# Nanobody variants against a DUF427 domain-containing protein

The target was a DUF427 domain-containing protein from Pseudomonadota.

Target sequence: MSRLTIHNPDNDAHFMRVKPVKAAVRVSRAGTLLAESRNALRVQETGKDVYDPVLYIPEAGVTGPLEPVSGKSTHCPLKGDASYFTLNGEEIAWTYDRPFEWSEQLRGHVAFYTNKVTIEETGTDALL

Starting nanobody, numbered sequentially: EVQLVESGGGLVQAGGSLRLSCVASGIASNFDLAAWYRQPPGNERDWVATIFTSNANYADSVKGRFTVSRDNAKNTLYLQMNSLEPEDTATYYCWDFSRRIWGQGTLVTVSS

Co-folded model of the target and the binder:
Amino acid sequence: MSRLTIHNPDNDAHFMRVKPVKAAVRVSRAGTLLAESRNALRVQETGKDVYDPVLYIPEAGVTGPLEPVSGKSTHCPLKGDASYFTLNGEEIAWTYDRPFEWSEQLRGHVAFYTNKVTIEETGTDALL
Amino acid sequence: EVQLVESGGGLVQAGGSLRLSCVASGIASNFDLAAWYRQPPGNERDWVATIFTSNANYADSVKGRFTVSRDNAKNTLYLQMNSLEPEDTATYYCWDFSRRIWGQGTLVTVSS
Repeated sequence: MSRLTIHNPDNDAHFMRVKPVKAAVRVSRAGTLLAESRNALRVQETGKDVYDPVLYIPEAGVTGPLEPVSGKSTHCPLKGDASYFTLNGEEIAWTYDRPFEWSEQLRGHVAFYTNKVTIEETGTDALL
Repeated sequence: EVQLVESGGGLVQAGGSLRLSCVASGIASNFDLAAWYRQPPGNERDWVATIFTSNANYADSVKGRFTVSRDNAKNTLYLQMNSLEPEDTATYYCWDFSRRIWGQGTLVTVSS
């Protein structure tokens, strides 16, 4: 259970909590489904700010026509290096394709900008 | 050292088929996230397909005619191209996200 909280080794105040999402997650834009999974991760990160939770969707659940950005990479001292995707020319998603050892569980997941997509979490159990 | 090598290009008549290969050196690369691009003569490099671990996405212009696949045992990415048209003439490149490198390209020429 201690694996739910992961710290930047150079700054203890920079950390994230990673929890499995028990619900089905669907990501769409303008009526087009981009991703769907029952195995998403919820990442709550705190650093300079308290960031809104971000859902990381397994790559196997990505169905949208995401075009990779070959020339863009960013570095996070907690999570590692990220690559980015566009949809119709607009940057819409990213992936940590070179995560640090302590953030390895993010590998193979895609996250979407919440202000550019619609994300729905629906229980797969009788509660729906 | 760390390289991607495309092969399988050539001259083919319209309506024909070709299968391109992209072999990665440096084992651990695995093609978990990779892409095919093409550069038509005198034009910019265009996206063709992206392959994920168990899924693939295609540009509208090739959907239904092209299929991307991988063979983990051979560390190889494939692009099967069917019903080729002269507009498919281009140098085809593969891109490996984990290594952040391009292959050297393989030329496909589709004659009418």

None of these binders was made or assayed; all structures and binding effects are predictions.

## Tyrosine in place of Phe97

When tyrosine was introduced at this CDR3 position of the binder, the predicted complex was weaker. Neither sequence had a reliable pose, so contacts could not explain the difference. The starting nanobody remained the template, the best design so far.

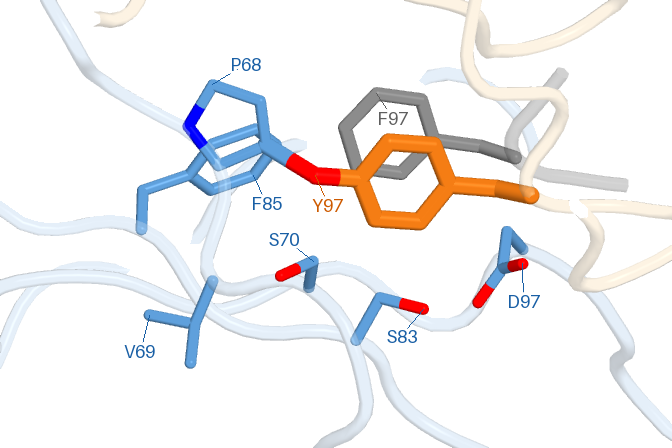
Tyrosine in place of Phe97 near target Pro68, Ser83 and Asp97, with the old side chain gray, the new one orange and target residues blue. Throughout, dashed lines are the polar contacts of just the one model drawn; the discussion ignores those that don't recur across predictions.

## Aspartate in place of Asn55, valine in place of Asn57

The Asp55/Val57 variant, built from the template by changing CDR2, was predicted to be the weaker binder. Its placement was also uncertain, leaving the cause unresolved, and it was set aside.

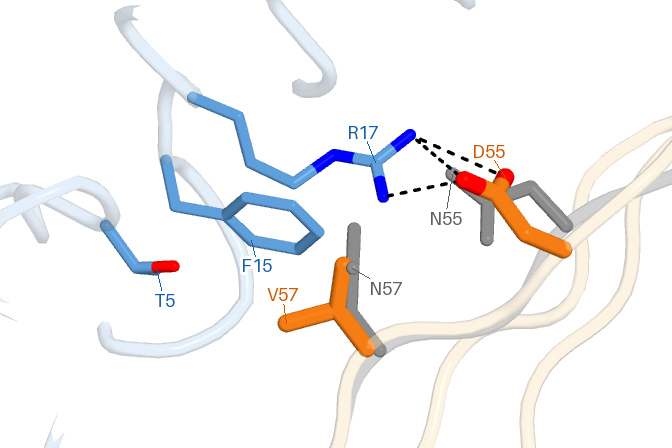
Binder Asp55 and Val57 near target Thr5, Phe15 and Arg17, with the earlier binder superposed.

## Glutamine in place of Arg100

The Gln100 form was predicted to grip more tightly and became the template. A credible pose emerged, in which this CDR3 residue grazed target Gly71, Ser73, Ser83 and Arg98. With so little contact, the benefit may have come from removing a long, positive side chain near the target's arginine.

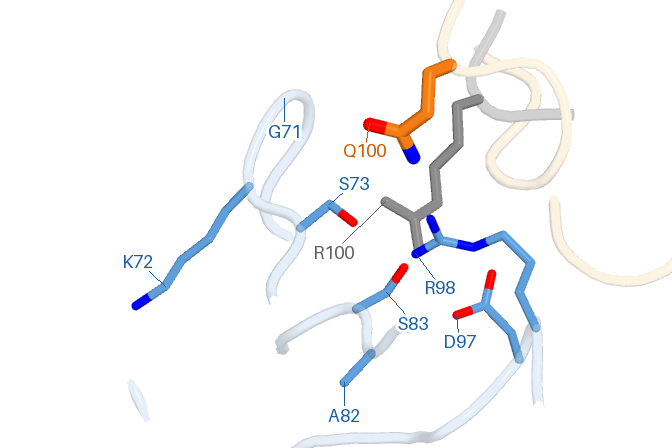
Glutamine in place of Arg100 near target Gly71, Ser73, Ser83 and Arg98.

## Tyrosine in place of Thr53, Asn55 and Gln100

Given these three tyrosines, predicted binding dropped sharply, and the variant was discarded. In the template's CDR2, Thr53 had hydrogen-bonded to target Glu59, and Asn55 to the backbone of Glu59 and Val62. The variant had no dependable pose. Bulky rings may have disrupted these close polar contacts, although no mutation could be blamed individually.

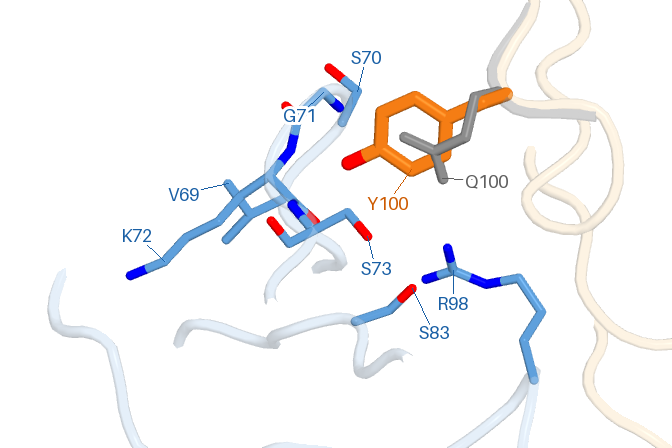
Tyrosine in place of Gln100, superposed on the earlier pose near target Gly71, Ser73 and Arg98.

## Tyrosine in place of Phe31, leucine in place of Asn55, serine in place of Phe97

With Tyr31, Leu55 and Ser97 introduced, the modelled complex was tighter, and all three were retained. Leu55 traded the asparagine's hydrogen bonds for nonpolar packing on target Ala60. Binder Phe97 had rested on target Pro68 and Ser83, whereas the small serine hydrogen-bonded to target Asp97. Binder Trp95 exchanged its packing on target Gly71 for Pro68, and Tyr31 in CDR1 made no persistent contact. The gain could not be apportioned among the mutations.

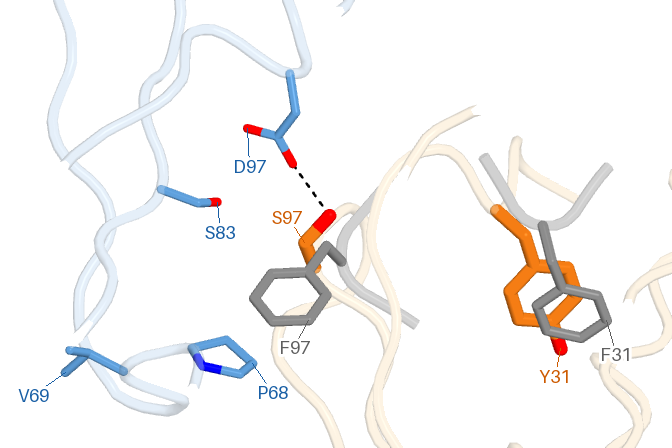
Binder Ser97 and Tyr31, shown with target Pro68, Ser83 and Asp97.

## Leucine in place of Asp32

The Leu32 variant was computed to bind more weakly and was not kept. Neither residue at this CDR1 position touched the target consistently. Binder Ser98 gained a hydrogen bond to target Asp97, while binder Trp102 left target Ser70. These indirect changes offered no clear explanation.

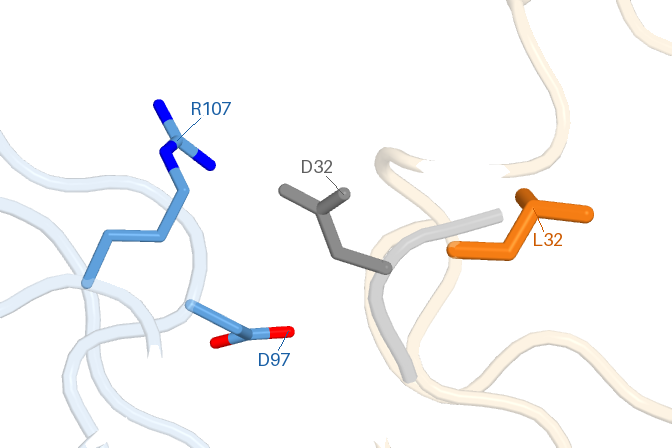
Leucine in place of Asp32 near target Asp97 and Arg107.

## Lysine in place of Ala35, phenylalanine in place of Leu55

The Lys35/Phe55 form was predicted to hold the target far less tightly and was rejected. Ala35 in CDR1 had packed on target Pro68, and Leu55 on target Ala60; the variant could not be placed reliably. A charge against the proline or a ring against the alanine could each have spoiled the fit.

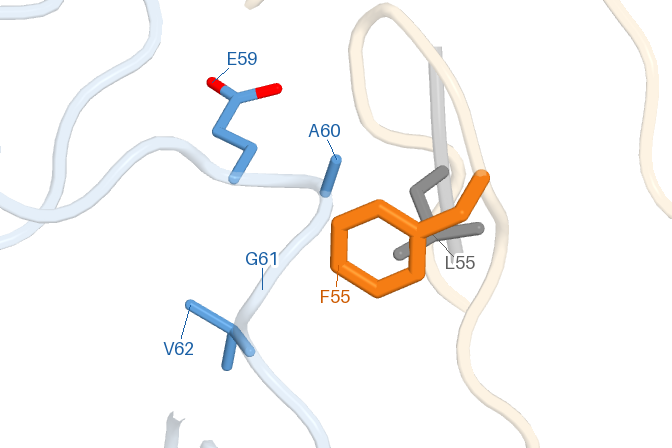
Phenylalanine in place of Leu55 near target Glu59, Ala60 and Val62.

## Glutamate in place of Ser97

Predicted binding, given Glu97 alone, fell steeply, so serine stayed. Its hydroxyl had bonded to target Asp97, whereas glutamate left the pose undefined. A longer, negative side chain probably could not be accommodated beside that carboxylate.

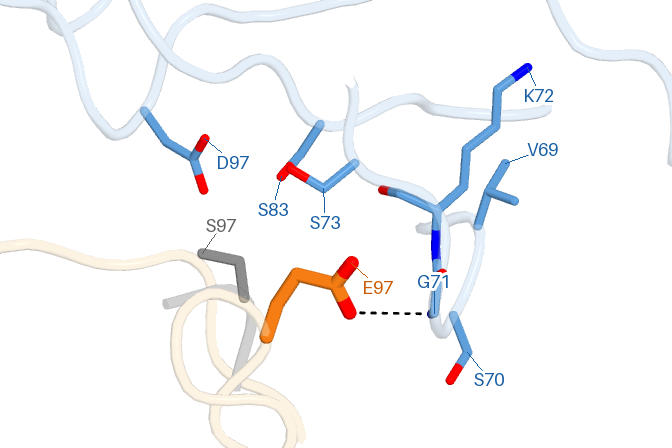
Glutamate in place of Ser97 near target Ser73, Ser83 and Asp97.

## Tyrosine in place of Leu55 and Ser97

When both tyrosines were introduced, the predicted complex was much weaker, and the template stood. The binder's packing on target Ala60 and hydrogen bond to target Asp97 gave way to an uncertain pose. Either ring may have been too large, consistent with earlier variants carrying tyrosine at these positions.

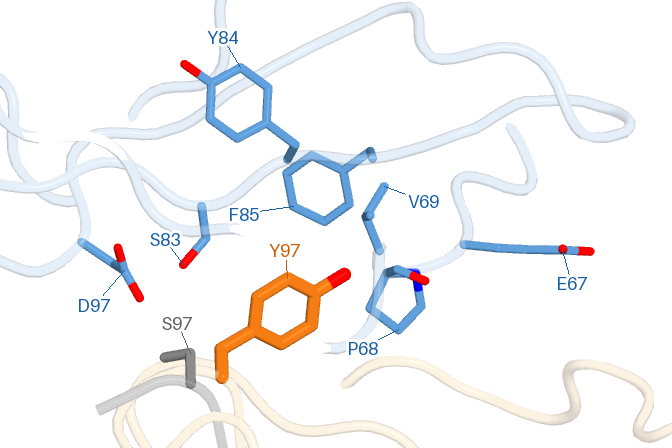
Tyrosine in place of Ser97 near target Pro68, Ser83, Phe85 and Asp97.

## Aspartate in place of Phe52, lysine in place of Leu55

The Asp52/Lys55 variant was predicted to be much the weaker binder and was dropped. Phe52 in CDR2 had packed on target Glu59 and Phe85, and Leu55 on target Ala60. No convincing pose remained, plausibly because charges replaced hydrophobic packing and aspartate would face the acidic Glu59.

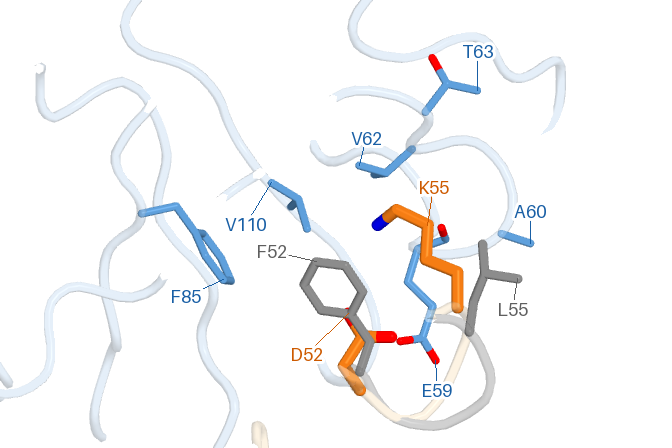
Binder Asp52 and Lys55, superposed on the earlier pose near target Glu59, Ala60 and Phe85.

## Glutamine in place of Asp32, tyrosine in place of Ser97

The Gln32/Tyr97 form gripped far less tightly in the model and was not pursued. Its pose was unreliable. Binder Asp32 had made no lasting contact, while Ser97 had bonded to target Asp97, making tyrosine the likelier, though unproven, cause.

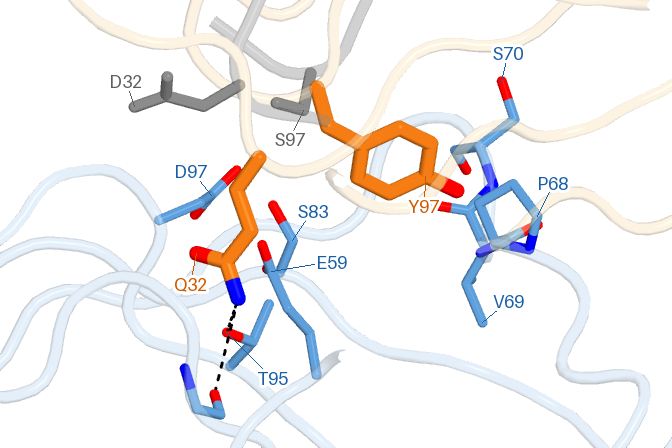
Binder Tyr97 and Gln32, shown with target Pro68, Ser83, Thr95 and Asp97.

## Phenylalanine in place of Ser29, arginine in place of Ser98

Given Phe29 and Arg98, predicted binding rose, and this variant became the template. Position 29 in CDR1 had no stable contact before or after. In CDR3, Ser98 had packed on the target's Arg98, which the new arginine only brushed. The contacts did not account for the gain.

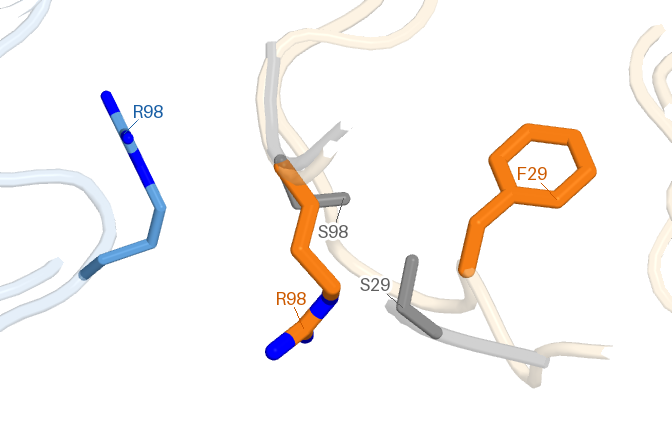
Binder Arg98 and Phe29, shown with the target's Arg98.

## Asparagine in place of Ser54, phenylalanine in place of Asn57, aspartate in place of Arg98

With Asn54, Phe57 and Asp98 introduced, the predicted complex was about as tight, and the template was unchanged. Asn54 hydrogen-bonded to target Glu59, which serine had only skimmed. Phe57 packed along target Val62 and Gly64 to Leu66, sacrificing the asparagine's bonds to the Gly64 and Leu66 backbone. Asp98 packed on target Arg98, and binder Asp32 formed a salt bridge with target Arg107. However, binder Trp47 left target Pro65, Leu55 left Ala60, and Thr53 lost its backbone bond to Glu59. Gains and losses apparently cancelled.

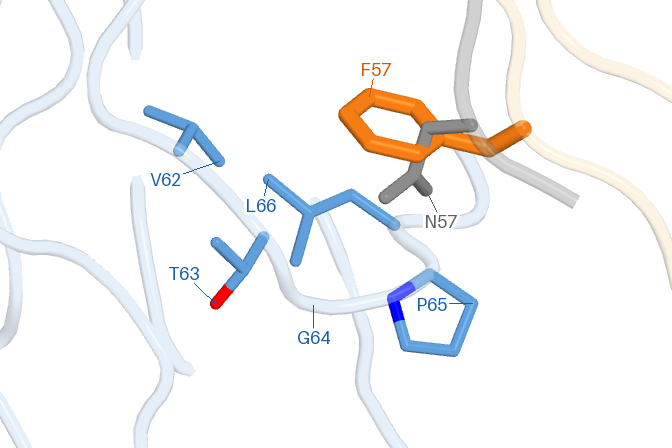
Phenylalanine in place of Asn57 near target Val62, Gly64, Pro65 and Leu66.

## Phenylalanine in place of Trp95, threonine in place of Ser97

The Phe95/Thr97 variant was predicted to be neither appreciably stronger nor weaker and was not adopted. Phe95 in CDR3 still touched target Ser70, but lacked the tryptophan's hydrogen bond to that backbone and its packing on Pro68. Thr97 gave up the bond to target Asp97, instead packing on Pro68 and forming a main-chain bond with Gly71. Position 97 thus appeared to tolerate another small hydroxyl residue.

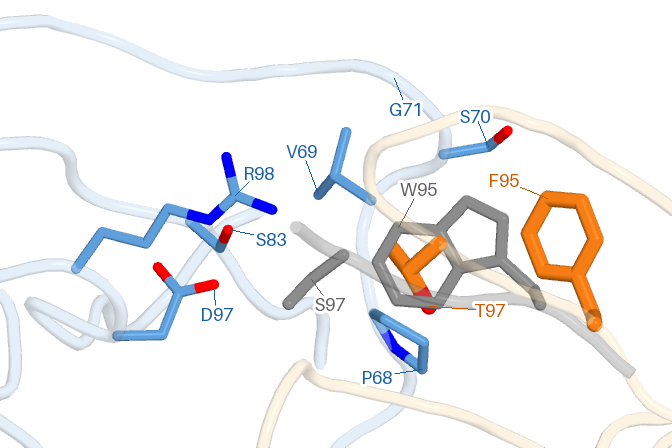
Binder Thr97 and Phe95 near target Pro68, Ser70, Gly71 and Asp97.

## Aspartate in place of Ala28, methionine in place of Leu33

The Asp28/Met33 form was expected to grip more tightly, and both CDR1 mutations were carried forward. Position 28 made no steady contact in either form. Met33 kept the leucine's packing on target Phe85 and Asp97 and also reached Thr95. Binder Phe52 gained target Val110 and Leu55 gained Glu59, although binder Thr50 lost Leu66 and Pro68, and Trp95 its bond to Ser70. The flexible methionine may have improved packing, but was not tried alone.

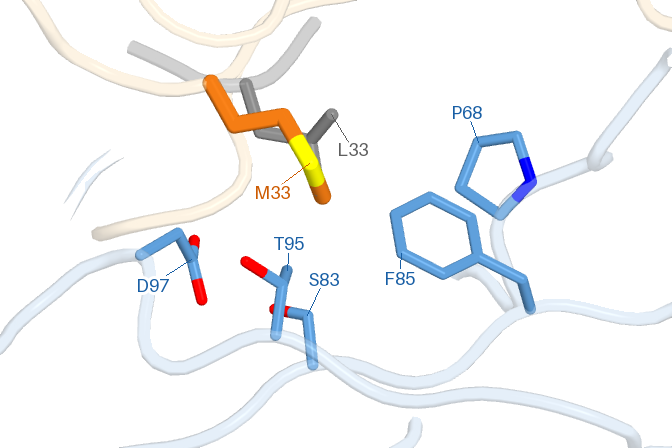
Methionine in place of Leu33 near target Phe85, Thr95 and Asp97.

## Valine in place of Ala35

Predicted binding, given Val35, increased, and the mutation was kept. Alanine had by now only grazed target Pro68, whereas valine packed against it, probably filling a small nonpolar gap. Binder Ser97 gained a hydrogen bond to target Ser83. Meanwhile, binder Met33 lost target Thr95, and binder Tyr37 and Trp95 lost their respective hydrogen bond and packing with Pro68.

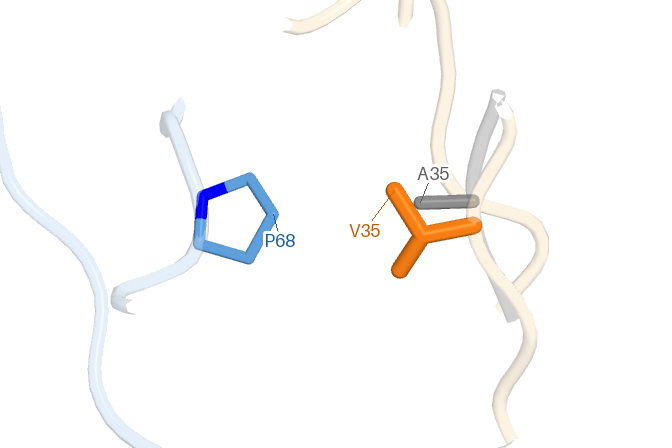
Valine in place of Ala35 beside target Pro68.

## The final design and the target's preferences

The Val35 variant was the best overall, with a confident pose and far stronger predicted binding than the starting nanobody.

Final sequence: EVQLVESGGGLVQAGGSLRLSCVASGIDFNYDMAVWYRQPPGNERDWVATIFTSLANYADSVKGRFTVSRDNAKNTLYLQMNSLEPEDTATYYCWDSRRQIWGQGTLVTVSS

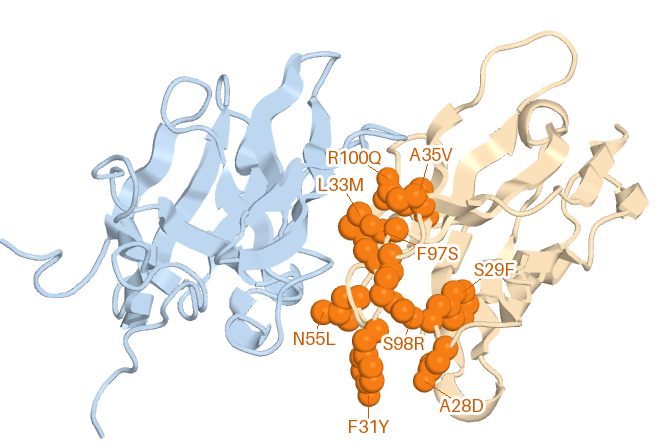
The final complex, with the target pale blue, the binder pale orange and side chains differing from the start as orange spheres.

The predictions favored hydrophobic binder residues at the main packing sites: framework Trp47 along target Pro65 to Pro68, Val35 on Pro68, Met33 and Phe52 around Phe85, and Leu55 on Glu59 and Ala60. Small polar side chains supplied hydrogen bonds, from binder Thr53 and Ser54 to target Glu59, Asn57 to the Gly64 and Leu66 backbone, and Ser97 to Ser83 and Asp97.

The models preferred glutamine to arginine at binder position 100 and aspartate to leucine at 32, and disfavored glutamate or tyrosine at 97. Aromatic or charged residues at 55, tyrosine at 53, lysine at 35 and aspartate at 52 also appeared best avoided, although these were examined only alongside other mutations.